A binder at this site on the phosphoesterase from Candidatus Egerieicola had to complement a chemically mixed surface, made mostly of loops, where aromatic rings lay among histidines, amides and positively charged arginines. Every statement about binding here rests on computed structures, and neither structures nor outcomes were measured.

Target sequence: MTEIVVFSDTHGRYDLVKKLVERHEKTAKLFLFCGDGYPQIQTLLTYHPNLPIRCVRGNCDPFECTWPVEDLVEVDGVKIFFTHGHAYQVGYGLEELEQTARDLGASIACYGHTHVRLEEYRQGLYLFNPGSVGRSRMGKNSYGVLELSDAGIFTRICDL

Starting antibody Fv: VH: EVQLQQSGPELVKPGASVKISCKASGYTFSKLLINWVKQSPEKSLEWIGEMFPKNLKTTYNQNFKAKATLTVDQSSSTAYMQLKSLTSEDSAVYYCARAPPNMNEITEDSEVVWGTGTTVTVSS VL: DIQMTQSPASLSASVGATVTITCRTSENIDINLAWYQQRQGKSPQLLVYAASRLADGVPSRFSGSGSGTQYSLKINSLQSEDVARYYCQHYDLLSSTFGGGTQLEIK

Residues were numbered sequentially along each chain. Each variant was built on the baseline, the best design up to that point, and compared with it.

Light-chain p.Leu94Ile altered a CDR-L3 residue that rested against target Arg137. The variant was predicted to bind better and became the baseline. Isoleucine kept the same contact, so the contacts did not explain the gain, although its different branching may have improved the fit.

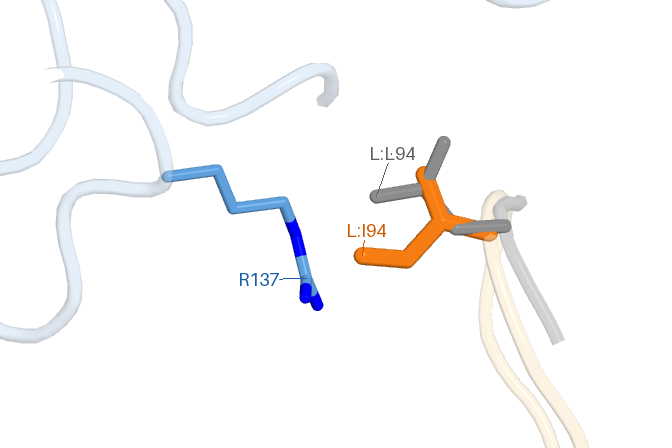
Light-chain p.Leu94Ile beside target Arg137, with the old side chain gray, the new one orange and target residues blue. Only one of the repeated predictions is pictured each time, with dashes for its possible hydrogen bonds; the text follows the consensus of the predictions, so the two can differ.

With light-chain p.Asn28Asp, in CDR-L1, an amide that grazed target His11, Gly12 and Arg135 became an acid. Predicted affinity held steady, and the baseline stood. Aspartate only brushed Arg135, forming no salt bridge, while heavy-chain Phe52 lost contact with target Gln89.

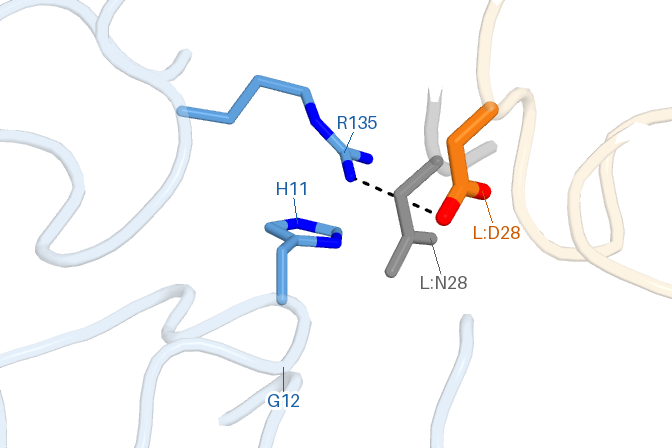
Light-chain p.Asn28Asp with target His11, Gly12 and Arg135.

Light-chain p.Asn32Asp changed a CDR-L1 residue in faint contact with target Asn59 and Cys60. The variant was expected to fall short of the baseline. Those contacts persisted, so the cost may have come from a charge lacking a positive partner.

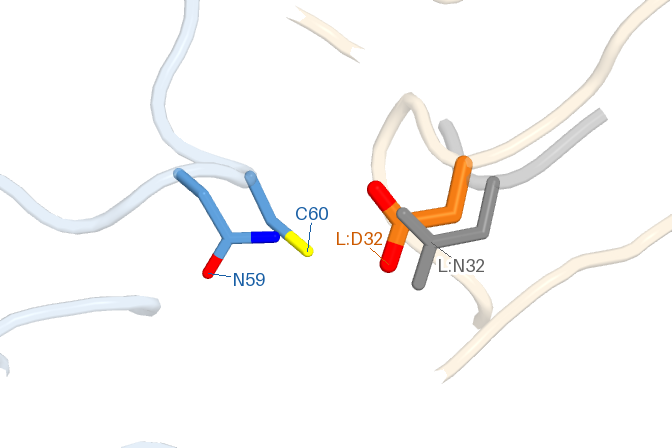
Light-chain p.Asn32Asp with target Asn59 and Cys60.

Light-chain p.Asp30Tyr replaced a CDR-L1 acid that hydrogen-bonded to target His11 and lay against Cys60. The prediction was strongly unfavorable. Tyrosine touched both residues but lost the hydrogen bond, which its bulk apparently could not make up for. In the heavy chain, Glu50 gained packing with target Tyr92, and Phe52 lost it with target Gln89.

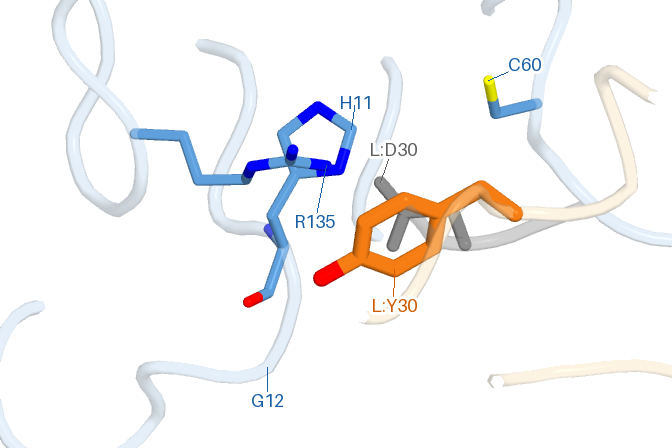
Light-chain p.Asp30Tyr with target His11, Gly12, Cys60 and Arg135.

Heavy-chain p.Glu50Asp shortened a CDR-H2 side chain that hydrogen-bonded to target Tyr92. This variant was predicted to bind worse. Aspartate scarcely met the tyrosine, suggesting that the same charge on a shorter arm could not reach the hydroxyl.

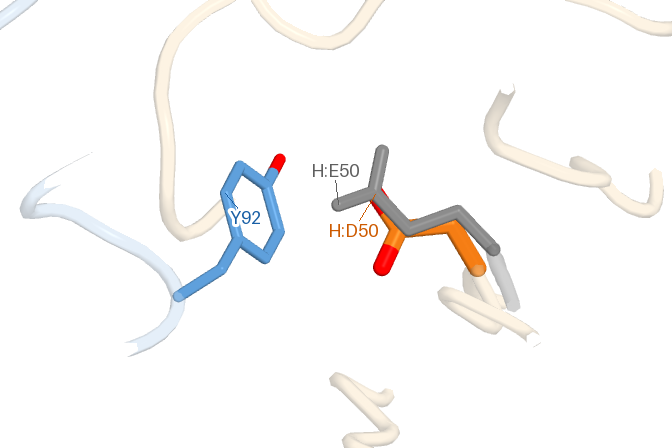
Heavy-chain p.Glu50Asp with target Tyr92.

Heavy-chain p.Asn104Asp modified a CDR-H3 residue hydrogen-bonded to the backbone of target Asn59. Computed affinity fell. Aspartate stayed against Asn59 without that bond, plausibly because a carboxylate, unlike an amide, cannot donate hydrogen to a backbone carbonyl. The contact between heavy-chain Phe52 and target Gln89 also disappeared.

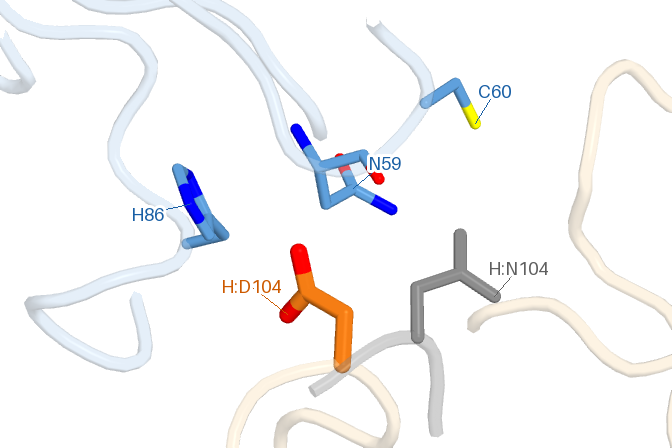
Heavy-chain p.Asn104Asp with target Asn59, Cys60 and His86.

Heavy-chain p.Pro101Val was combined with light-chain p.Leu93Ser. The CDR-H3 proline had leaned on target Tyr92, and the CDR-L3 leucine had nestled among target Gly91, Tyr92, His113 and Thr114. The variant was expected to fall far short of the baseline. No reliable bound structure emerged. Losing the leucine's hydrophobic bulk was a plausible cause, but this pairing could not separate the replacements.

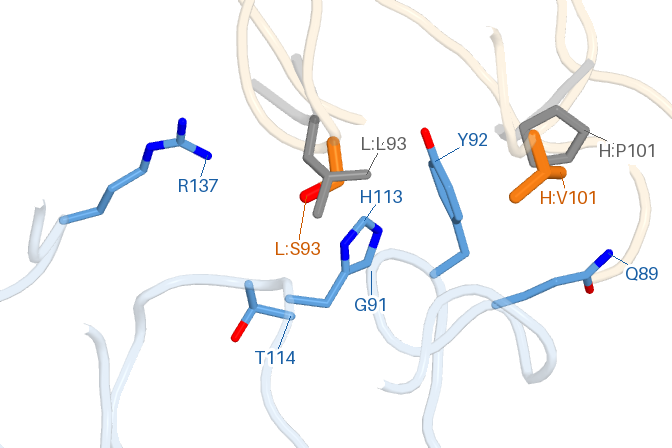
Light-chain p.Leu93Ser and heavy-chain p.Pro101Val with target Gln89, Gly91, Tyr92, His113, Thr114 and Arg137.

Heavy-chain p.Pro101Asn exchanged the same proline, beside target Tyr92, for an amide. The predicted effect was neutral, and it was not retained. Asparagine lay against target Gln89 and Tyr92 and hydrogen-bonded to Gln89, a gain perhaps offset by the cost of stripping water from the amide.

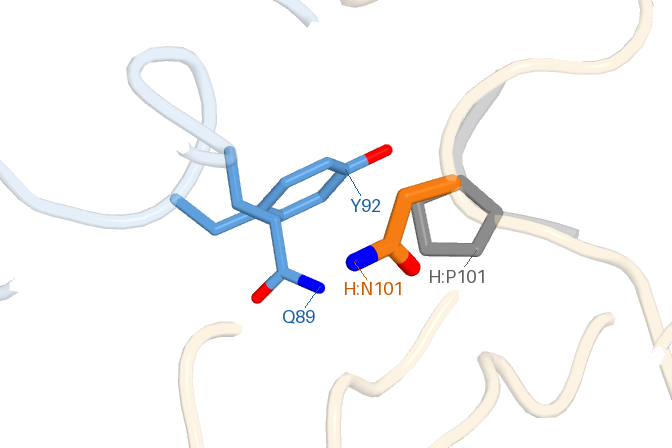
Heavy-chain p.Pro101Asn with target Gln89 and Tyr92.

Light-chain p.Asn28Gln lengthened the residue that skimmed target His11, Gly12 and Arg135. The variant was predicted to bind about as well, leaving the baseline unchanged. Glutamine hydrogen-bonded to Arg135 through its own backbone, consistent with the side chain mattering little here.

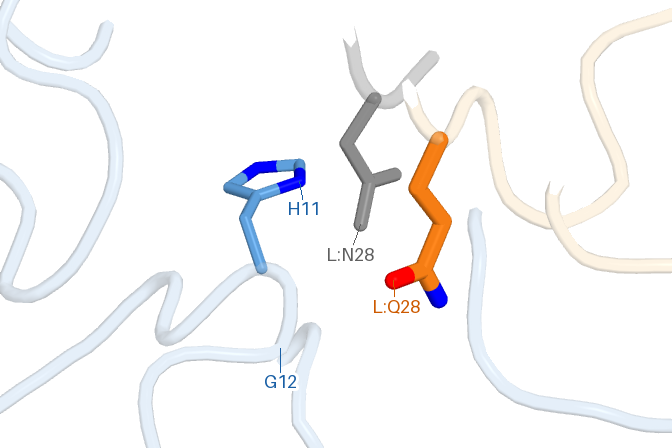
Light-chain p.Asn28Gln with target His11 and Gly12.

Light-chain p.Asp30Pro and p.Asp92Asn together removed two acids. Asp30 had hydrogen-bonded to target His11 and touched Cys60, while Asp92, in CDR-L3, had formed salt bridges with target Arg135 and Arg137. Modelled affinity dropped sharply. Proline only grazed Cys60 and asparagine only grazed Arg137, although heavy-chain Glu50 gained packing with target Tyr92. The lost polar bonds probably explained the drop, but neither replacement's share could be assigned.

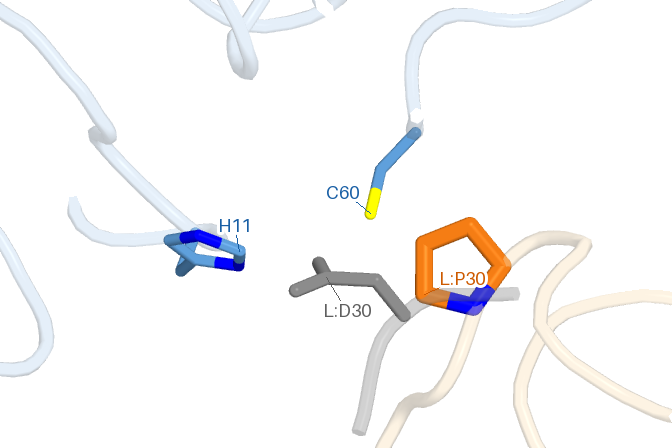
Light-chain p.Asp30Pro with target His11 and Cys60.

Light-chain p.Leu93Asp put an acid in place of the leucine lodged among target Gly91, Tyr92, His113 and Thr114. The variant was expected to bind far more weakly than the baseline. As with the serine-containing pair, the complex could not be modelled with confidence, suggesting that this niche needed hydrophobic filling.

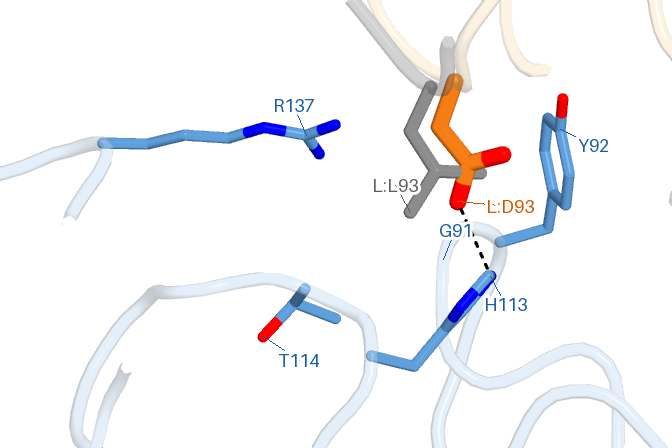
Light-chain p.Leu93Asp with target Gly91, Tyr92, His113, Thr114 and Arg137.

Heavy-chain p.Phe52Gly and p.Pro101Met were evaluated together. The CDR-H2 phenylalanine had lain against target Gln89 and Tyr92, and the proline against Tyr92. The prediction was strongly unfavorable. Methionine reached both target residues, and light-chain Asp30 gained a salt bridge with target Arg135, but glycine hardly touched Tyr92. The missing ring was the likelier cause, though it was not isolated here.

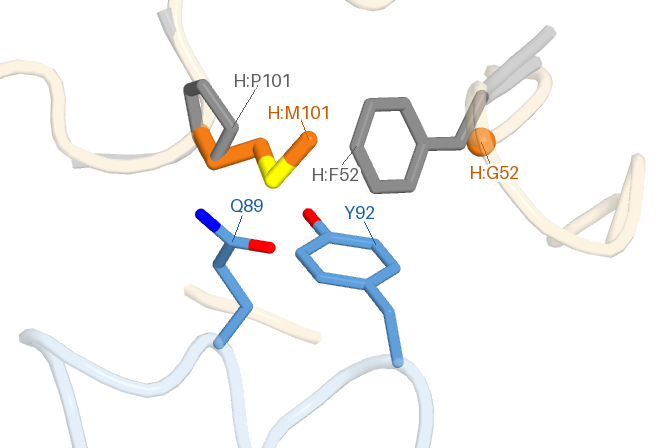
Heavy-chain p.Pro101Met and p.Phe52Gly with target Gln89 and Tyr92.

Heavy-chain p.Pro101Val was next paired with heavy-chain p.Asp109Glu, both in CDR-H3. The proline had contacted target Tyr92, whereas the aspartate had no stable target contact. The variant was predicted to bind better, and both replacements entered the baseline. Valine lay against target Gln89 and Tyr92, heavy-chain Glu50 gained packing with Tyr92, and Glu109 likewise found no lasting partner. Broader nonpolar contact may have helped, but an indirect effect of Glu109 could not be excluded. The result also pointed to light-chain Ser93 as the liability in the earlier valine pairing.

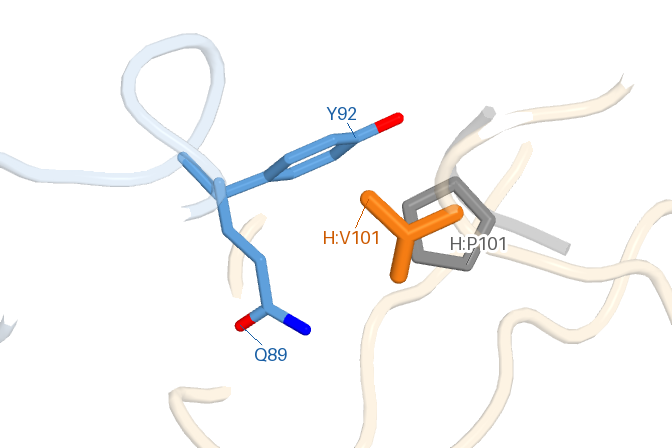
Heavy-chain p.Pro101Val with target Gln89 and Tyr92.

Heavy-chain p.Phe52Val substituted a small branched side chain for the ring adjoining target Gln89 and Tyr92. Predicted affinity fell steeply. No dependable binding arrangement was obtained. Together with the glycine-containing pair, this suggested that the position needed a broad surface, which valine could not supply.

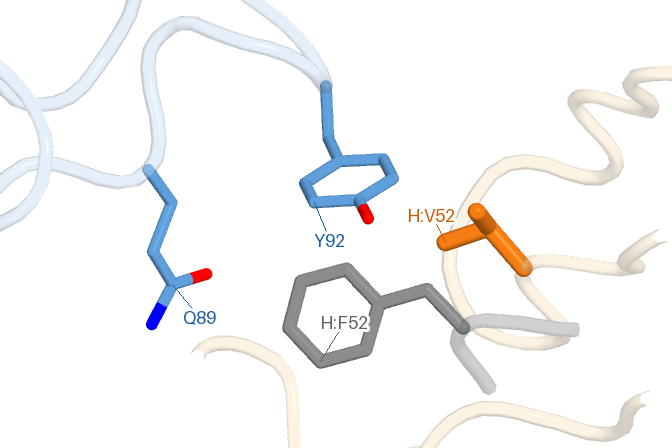
Heavy-chain p.Phe52Val with target Gln89 and Tyr92.

Heavy-chain p.Asn102Glu changed a CDR-H3 residue that lightly touched target Asn59 and His86. The variant was expected to surpass the baseline and took its place. Glutamate settled against Asn59 and hydrogen-bonded to it, probably because the longer side chain brought an acceptor within reach.

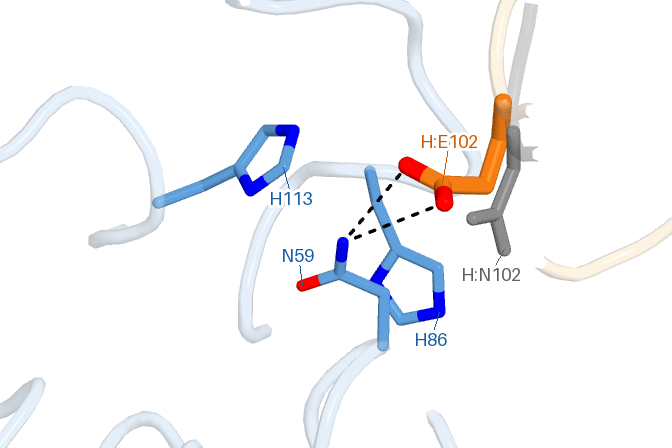
Heavy-chain p.Asn102Glu with target Asn59, His86 and His113.

Light-chain p.Ile29Leu rearranged the branching of a CDR-L1 residue in marginal contact with target Arg135. The computed effect was neutral, so the baseline was kept. Leucine made no persistent target contact, while heavy-chain Glu102 gained one with target His86. The original touch had apparently contributed little.

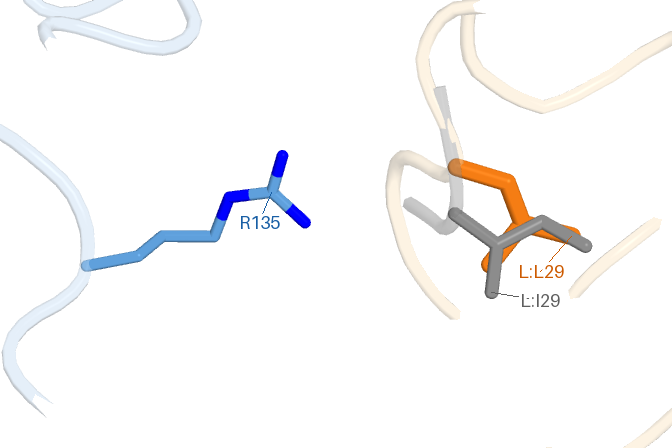
Light-chain p.Ile29Leu with target Arg135.

The best design overall carried light-chain p.Leu94Ile and heavy-chain p.Pro101Val, p.Asn102Glu and p.Asp109Glu. Its interface was modelled with confidence, and it was predicted to bind far better than the starting antibody.

Final sequence: VH: EVQLQQSGPELVKPGASVKISCKASGYTFSKLLINWVKQSPEKSLEWIGEMFPKNLKTTYNQNFKAKATLTVDQSSSTAYMQLKSLTSEDSAVYYCARAPVEMNEITEESEVVWGTGTTVTVSS VL: DIQMTQSPASLSASVGATVTITCRTSENIDINLAWYQQRQGKSPQLLVYAASRLADGVPSRFSGSGSGTQYSLKINSLQSEDVARYYCQHYDLISSTFGGGTQLEIK

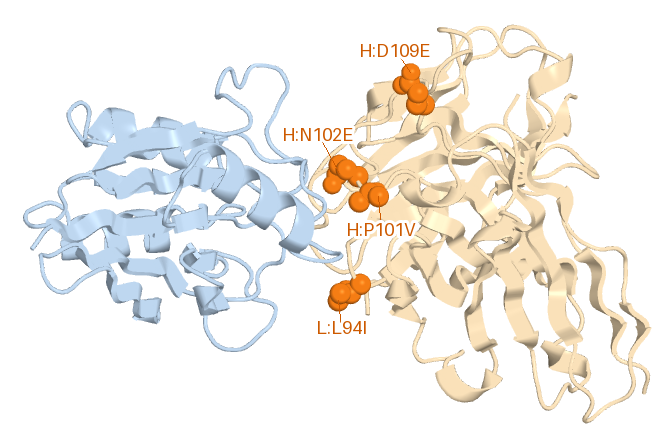
The whole final complex, with the target pale blue, the binder pale orange and side chains that differ from the start as orange spheres.

Above all, the predictions favored enclosing target Tyr92 and its neighbors. This called for a large ring at heavy-chain 52, hydrophobic bulk at light-chain 93, and glutamate's reach at heavy-chain 50. Valine at heavy-chain 101 suited the same patch, though it improved the prediction only in company with Glu109. Heavy-chain Leu33, Lys54, Asn55 and Lys57, never varied, completed this region, with Lys54 forming a salt bridge to target Glu96.

Around that core, the predictions favored well-placed polar groups: heavy-chain Glu102 and the amide of Asn104 at target Asn59, light-chain Asp30 at target His11 and Arg135, and probably light-chain Asp92 at target Arg137. Isoleucine was preferred to leucine at light-chain 94, while light-chain 28 and 29 tolerated conservative changes. The changes to avoid were shrinking the side chains around target Tyr92, giving up existing hydrogen bonds, and introducing acids at light-chain 32 or 93 or at heavy-chain 104.